# Shaping a minibinder against a Vibrio CsgBAC operon regulator

The site studied here, on the CsgBAC operon transcriptional regulatory protein from Vibrio, posed a mixed chemical problem. Aromatic rings lay on a largely helical surface among positively charged and polar side chains. A binder on such a surface has to cover nonpolar groups while compensating polar ones for the water they lose.

Target sequence (possibly one domain of the protein): MKVSRYTRTLHFLCLDLEQTHLYINEIENLLSIPMYRMPPGEIMCINKKQSNRILLVDYKQLPDMFQAFPNLAVLWKNFEIILFNVEKPLQTQEIIRFGHLKGLFYCSDTKPKIAEGITRIINGENWLPRKITSQLLFYYRNIVNISTCPVTVDLTIRELQVIRCLQTGASNTQIAEDLFISEFTVKSHLYQIFRKLAVKNRGQAIAWANQNLIS

Starting minibinder: GLEDLYNEVIEAFDNQDTQEFEDAIQDMEDYILEANISFPQIMQLLDSLQALRDMGLGILEDAENGNPGWEEDMEYWKEIFYEFYEQFKEYESQ

Predicted structure:
């Protein structure tokens, strides 16, 4: 049987490629696809237009990873993300940082359960705890309710371009490069966007855009 | 020249005179259009000036209505406008 040319790849994000990862090796042995190890620095090198990649992330390693790679959350926007070793329920603001979060496993979850979840995610399903799903539903319902209020918003074409760049996680420098404008001009647009949307920060502006500019 | 136009915009903005501000911005726009710089530089500066005009008008409206924070926003606007002025000078020196 001919394999589809669009295949999913599974990467385990790790800071130390030379470390033996027995726990991960045991999970990999339960899977039908290989699990490639990848340091955070390689995300920048290979994360172009590939949309079929799944990134397995050790939640306990995130502080060290963010310290070493402050822009990591922007880089993984194009990945479907599976978190494991989560110690306690996450706050909603933490959950939304993983915009393509497909799986979440607690420290108490067994290796066979994690492997089953990964297998379902490879096949297009989600594997999220009920509480996490409820938090996401509540978060998006609040955004929808805000956007259905009779609120008039008149963003200019440039302001729309800027806010769409924000949705991809772009920095001011990246926005400036993408739109061929200066960073100080980006600051002027952001000021107007925040003022017109009556929001206080980038996260709120992104939330508005995700609800109102999805198409 | 450019320094005179810069000072004219700053003075109009500090006076909180919306018409004077719009007139000063228009004079700057006219100066950009006639500047001896590359076409991409002209377009970039016009784009920047439009964003600064819109931002400045919003701040002046807030000041007129007594909305809190307009004083700090005016200072922030002037910081951004100074960066625009410095960029324009850089383009002309090339």

All structures and effects below were predicted, and no binding measurement contributed to them. Each mutant was made from and compared with the template, the best design at that point. Mutations were always in the 94-residue binder, and any residue numbered above 94 belongs to the target.

## 1. D47L/A51M

In binder helix 3, Asp47 formed a salt bridge with target Arg158 and rested against Ile181, while Ala51 lay against target His189. The double mutant was a far poorer predicted binder.

No reliable binding pose emerged. Leucine could not pair with the arginine's charge, and methionine may have been too long for the space beside His189, but the two effects could not be separated.

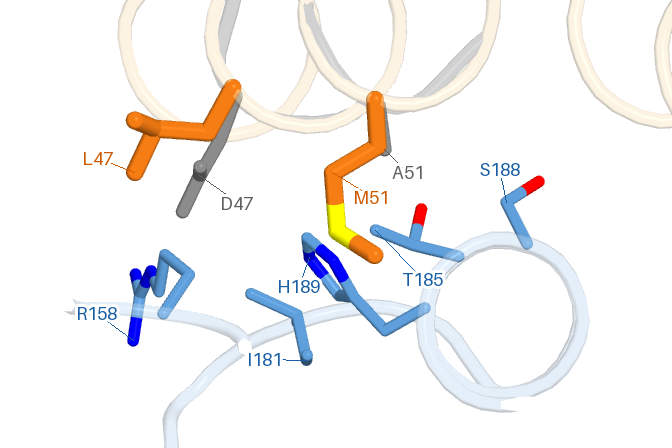
D47L/A51M laid onto the template's pose, with old side chains in gray, new ones in orange, and target Arg158, Ile181, Thr185, Ser188 and His189 in blue. In every panel, a dashed line is a polar contact in that particular model; the text counts only contacts that most of the models share.

## 2. S48Y/G58D

Ser48, in binder helix 3, touched target Phe184 and hydrogen-bonded to Thr185. Farther along, the backbone of Gly58 hydrogen-bonded to target Arg195. Predicted binding was much weaker with both replaced.

The mutant could not be placed on the target with confidence. Both mutations enlarged small residues at close contacts, so crowding at either was a plausible cause.

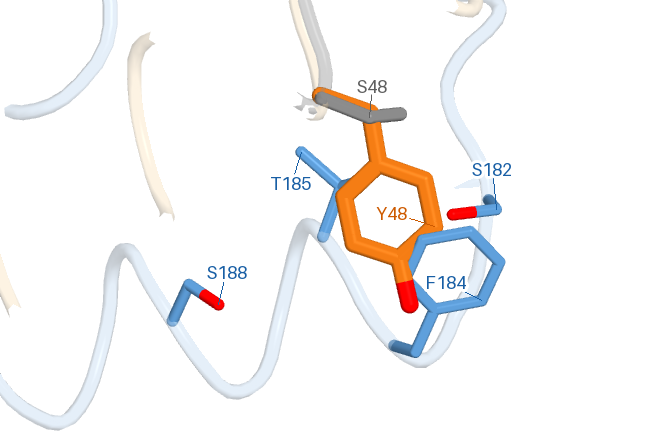
S48Y laid onto the template's pose, with target Ser182, Phe184, Thr185 and Ser188.

## 3. D73N/F84I

In binder helix 4, Asp73 lay against target Tyr191 and hydrogen-bonded to it, and Phe84 contacted target Phe184. The pair of mutations was computed to be unfavorable.

The pose was too uncertain to show new contacts. Asparagine is generally a weaker hydrogen-bond acceptor than aspartate, and isoleucine lacks phenylalanine's broad ring; either difference might have mattered.

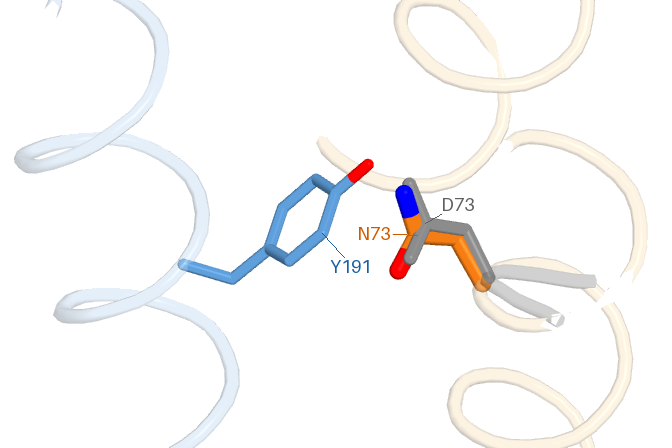
D73N laid onto the template's pose, beside target Tyr191.

## 4. D73L/F84N

Binder Asp73, the partner of target Tyr191, now became leucine, and Phe84, against target Phe184, became asparagine. This combination was expected to hurt greatly.

Again there was no dependable pose. The larger loss than in mutant 3 was consistent with a sharper change in chemistry: the side chain at 73 could no longer hydrogen-bond at all, and the one at 84 had turned polar.

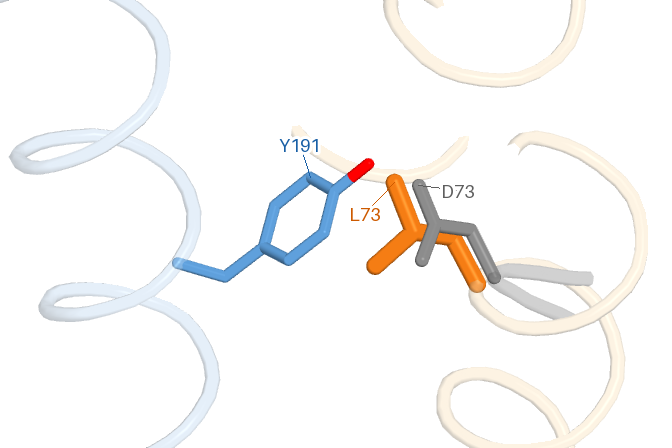
D73L laid onto the template's pose, beside target Tyr191.

## 5. I80D

Ile80, in binder helix 4, sat against the ring of target Phe184. Aspartate here gave a far poorer predicted binder.

Its placement on the target was unresolved, but the loss belonged to this one mutation. A carboxylate was probably costly to strip of water beside a nonpolar ring, and it offered little hydrocarbon surface in return.

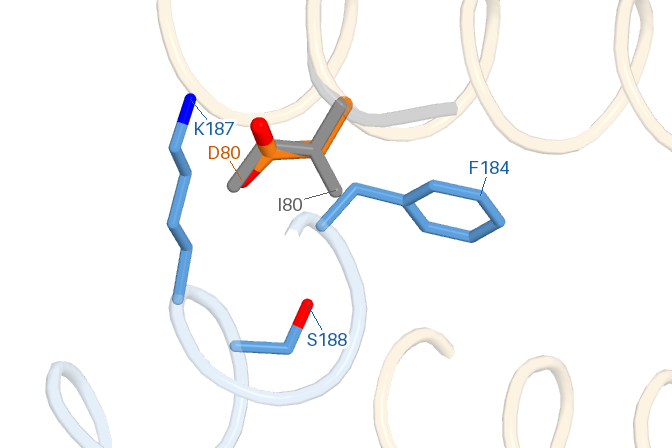
I80D laid onto the template's pose, with target Phe184, Lys187 and Ser188.

## 6. I59A/E61H

In binder helix 3, Ile59 leaned on target Tyr191 and Glu61 formed a salt bridge with Arg195. Changing both was computed to be strongly unfavorable.

No trustworthy pose was obtained. Alanine presumably covered less of the tyrosine, and histidine lacked the negative charge that had complemented the arginine. Their shares of the loss were unknown.

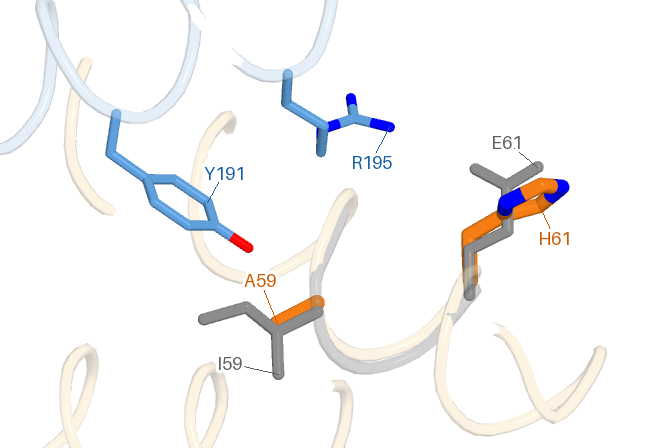
I59A/E61H with target Tyr191 and Arg195.

## 7. G58S

Binder Gly58, in helix 3, had met target Arg195 through a backbone hydrogen bond. The serine mutant was a better predicted binder and became the template.

In place of that backbone bond, Ser58 lay against Arg195 and hydrogen-bonded to target Gln192. A small, neutral, polar side chain seemed to suit the space between them. The aspartate in mutant 2 was larger and charged, although its effect was entangled with that of S48Y.

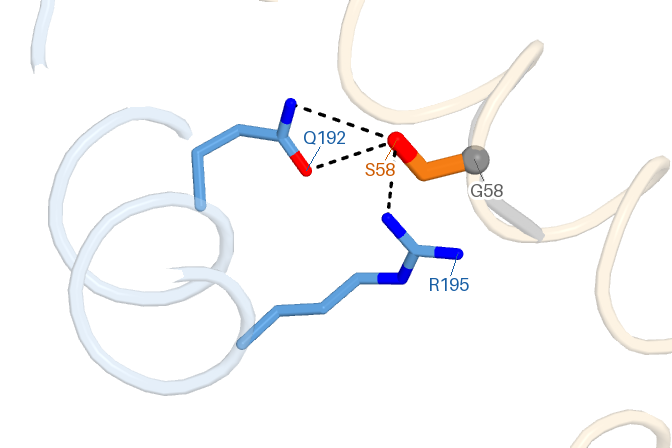
G58S with target Gln192 and Arg195, the old binder laid onto the new pose.

## 8. N36T/F84L

Asn36, in a binder loop, hydrogen-bonded to the backbone of target Asn123, Gly124 and Glu125, while binder Phe84 met target Phe184. Predicted binding was weaker after the two mutations.

Thr36 made no lasting contact with the target, whereas Leu84 still touched Phe184. The cost could have come from the lost loop hydrogen bonds, from a less complete fit of leucine against the ring, or from both.

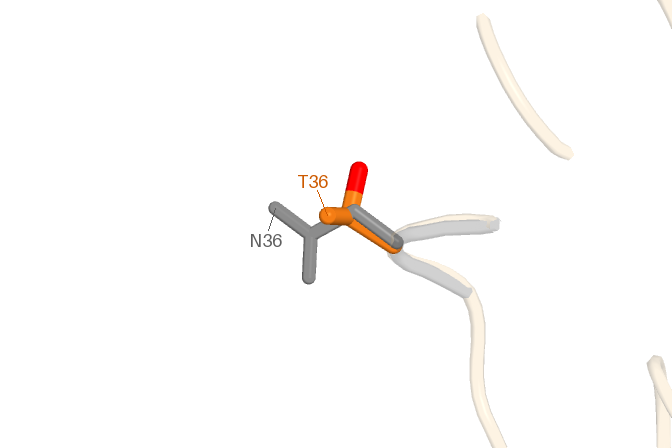
N36T, the old binder laid onto the new pose, with no target residue near enough to draw.

## 9. Q87V/Q94H

Gln87, in binder helix 4, bordered target Phe184, and the binder's last residue, Gln94, made a backbone hydrogen bond to target Arg8. Together the mutations were expected to hurt.

The binder shifted, with Val87 still against Phe184 and His94 lacking a stable partner. The lost terminal contact or valine's shorter reach may have been responsible.

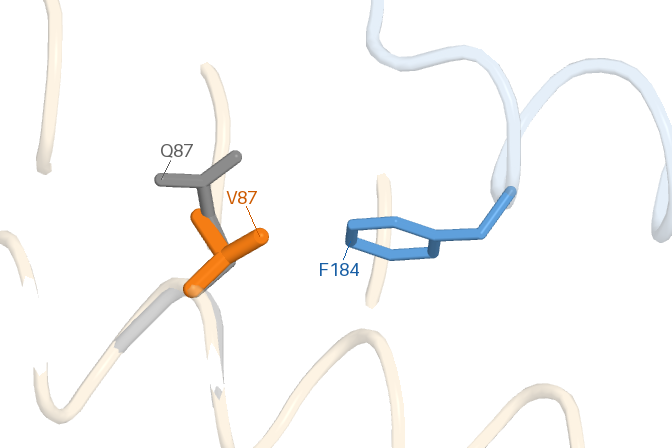
Q87V beside target Phe184, the old binder laid onto the new pose.

## 10. I37W/D62E

Binder loop residue Ile37 made a backbone hydrogen bond to target Asn126, and Asp62 in helix 3 formed a salt bridge with target Arg195. This mutant was a much poorer predicted binder.

In the altered pose, Trp37 had no persistent contact, Glu62 only grazed Arg195, and binder Glu61 also lost its salt bridge to that arginine. Keeping the negative charge had therefore not preserved the pairing. Either the longer acid or the bulky tryptophan could have disturbed the geometry.

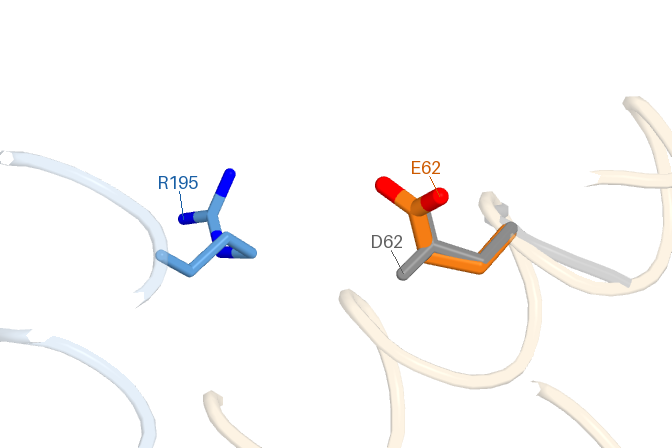
D62E beside target Arg195, the old binder laid onto the new pose.

## 11. D47E/I80L

Binder Asp47, in helix 3, paired with target Arg158, and Ile80, in helix 4, touched target Phe184 and Lys187. The combination was computed to be favorable, and both mutations joined G58S in the template.

Glu47 kept the salt bridge and also lay along Arg158, while Leu80 retained both of isoleucine's partners. The binder moved, bringing its Leu52 against target Phe184. Changing shape while preserving an acid at 47 and a hydrophobe at 80 probably improved the fit, though neither mutation could be credited alone.

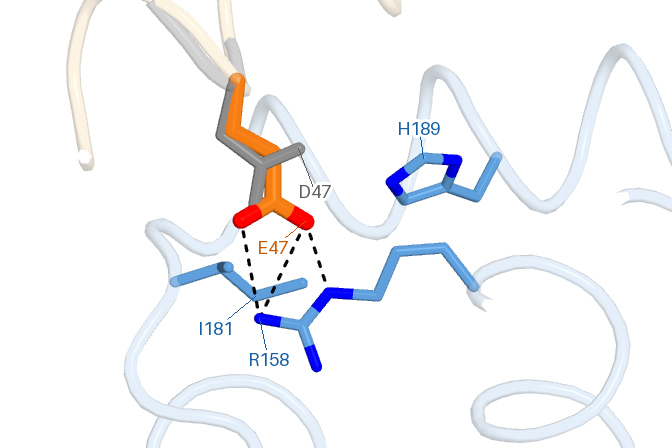
D47E with target Arg158, Ile181 and His189, the old binder laid onto the new pose.

## 12. I42K/S48G

In binder helix 3, Ile42 had no regular target contact, while Ser48 touched target Phe184 and hydrogen-bonded to Thr185. Predicted binding was stronger, and both mutations were carried forward.

Lys42 likewise found no steady partner, and Gly48 only brushed Phe184 and Thr185. The pose shifted, and binder Gln87 gained a hydrogen bond to target Ser182. Removing the side chain at 48 may have let the helices settle better, which would fit the loss in the tyrosine-bearing mutant 2. An indirect effect of Lys42 could not be excluded.

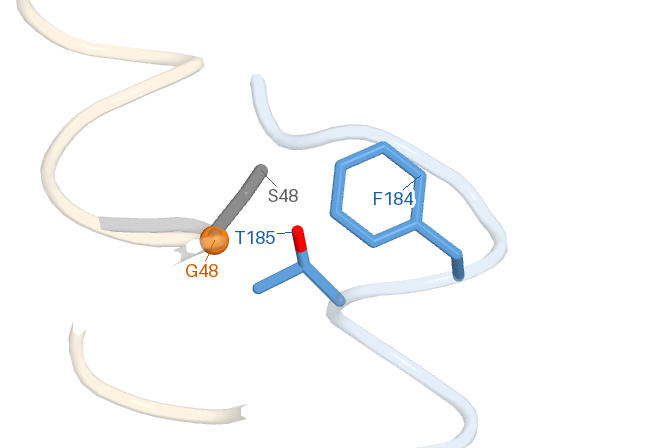
S48G with target Phe184 and Thr185, the old binder laid onto the new pose.

## 13. E47Q/D62V

Binder Glu47 formed a salt bridge with target Arg158 and touched Ile181, while Asp62 paired with target Arg195. Neutralizing both helix 3 acids was expected to hurt severely.

Gln47 still touched Ile181 and hydrogen-bonded to Arg158, but Val62 had no stable contact, and binder Glu61 lost its bridge to Arg195 as the pose changed. New hydrogen bonds, from the backbone of binder Asp54 to Gln192 and from binder Ser58 to Arg195, did not compensate. This suggested that charge pairing mattered at one or both arginines.

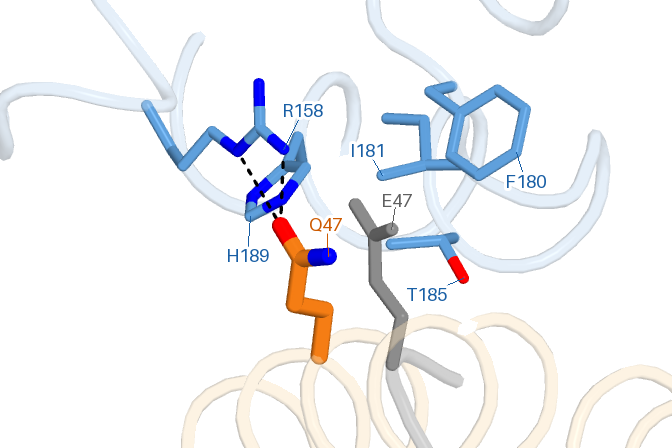
E47Q with target Arg158, Phe180, Ile181, Thr185 and His189.

## 14. F39E

Phe39, early in binder helix 3, made only glancing contact with target Phe66. With glutamate there, predicted binding was essentially unchanged, and the template was kept.

Glu39 rested against target Phe66. Tolerance of so different a side chain suggested that this peripheral position contributed little.

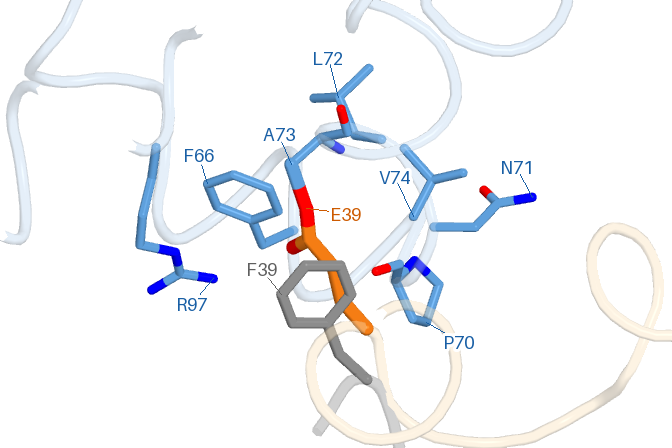
F39E with target Phe66, Pro70, Asn71, Leu72, Ala73, Val74 and Arg97.

## 15. L33E/F39E

Leu33, in binder helix 2, had no consistent target contact, and binder Phe39 skimmed target Phe66. Making both glutamate was computed to be roughly neutral, so neither mutation was adopted.

The binder shifted, and neither glutamate held a contact. The Glu39 contact seen in mutant 14 thus appeared dispensable, and extra negative charge away from the arginines brought no evident benefit.

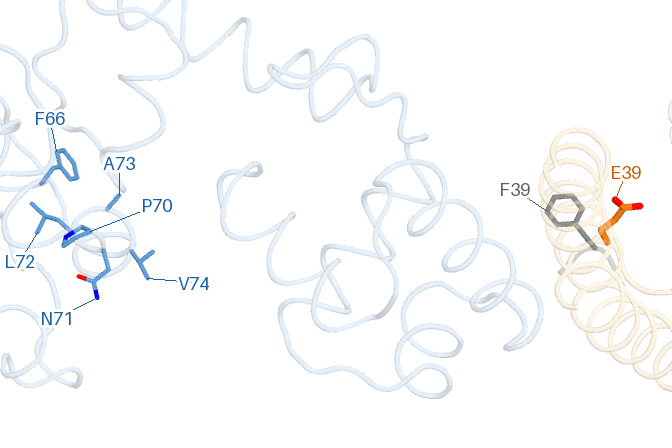
F39E in the double mutant, with target Phe66 and Pro70 through Val74.

## 16. K42L

Lys42, in binder helix 3, had no settled partner on the target. The leucine mutant was about as good a predicted binder as the template, which was retained.

Leu42 made no lasting contact either, although a change in pose brought binder Glu47 against target Thr185. The indifference of position 42 to charge hinted that S48G had been the more important mutation in mutant 12, without proving it.

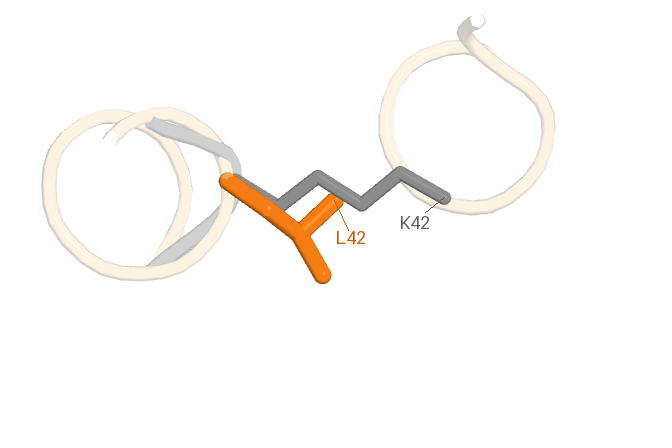
K42L, the old binder laid onto the new pose, with no target residue near enough to draw.

## 17. F84V

Phe84, in binder helix 4, lay against target Phe184. Valine in its place weakened predicted binding.

Val84 still reached the ring, but binder Leu80 no longer did, and a new backbone hydrogen bond from binder Asp54 to target Gln192 did not offset the change. The large aromatic side chain probably supported the whole cluster around Phe184. That reading agreed with the losses in the double mutants carrying isoleucine, asparagine or leucine at 84.

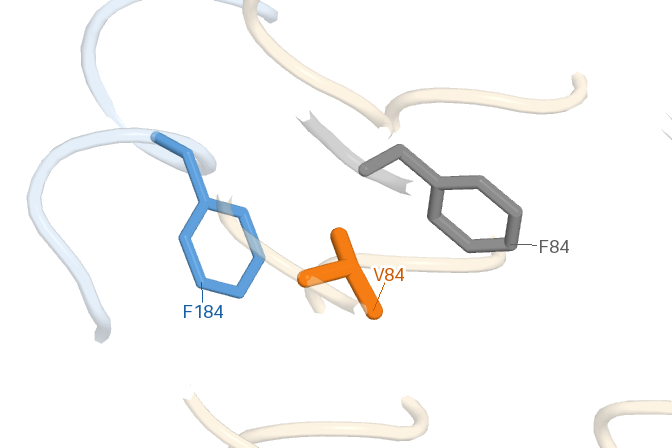
F84V beside target Phe184.

## The final design

Mutant 12 was the best design overall. It carried I42K/D47E/S48G/G58S/I80L, had a confidently modelled interface, and was a far better predicted binder than the start.

Final sequence: GLEDLYNEVIEAFDNQDTQEFEDAIQDMEDYILEANISFPQKMQLLEGLQALRDMGLSILEDAENGNPGWEEDMEYWKELFYEFYEQFKEYESQ

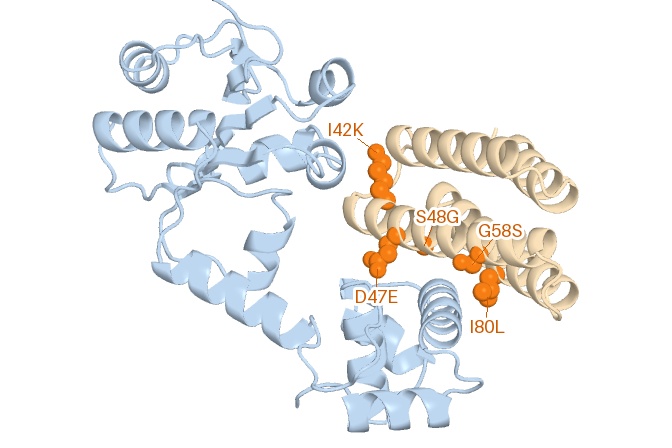
The final complex, with the target in pale blue, the binder in pale orange, and side chains that differ from the start as orange spheres.

## What the predictions favored

Binder helices 3 and 4 carried the interface. The predictions favored a largely nonpolar cradle for target Phe184, built from binder Leu52, Leu80 and Phe84 and edged by Glu83 and Gln87, with Gln87 also hydrogen-bonding to target Ser182. Position 80 suited an aliphatic side chain, and 84 did best with its aromatic ring. Target Tyr191 was covered by binder Met55 and Ile59 and hydrogen-bonded by Asp73, although 55 was never varied and the other two changed only in double mutants.

The favored designs also placed acids against the target's arginines: binder Glu47 at Arg158, and Glu61 and Asp62 at Arg195. Small residues were preferred where helix 3 passed close to the target, with serine at 58 reaching Gln192 and, less certainly, glycine at 48 and alanine at 51. Binder positions 33, 39 and 42 tolerated the changes tried.

The clearest things to avoid were a negative charge at 80 and a smaller side chain at 84. The double mutants also argued against bulk at 48 or 51, against trimming the contacts with Tyr191, and against neutralizing or displacing the acids that faced the arginines.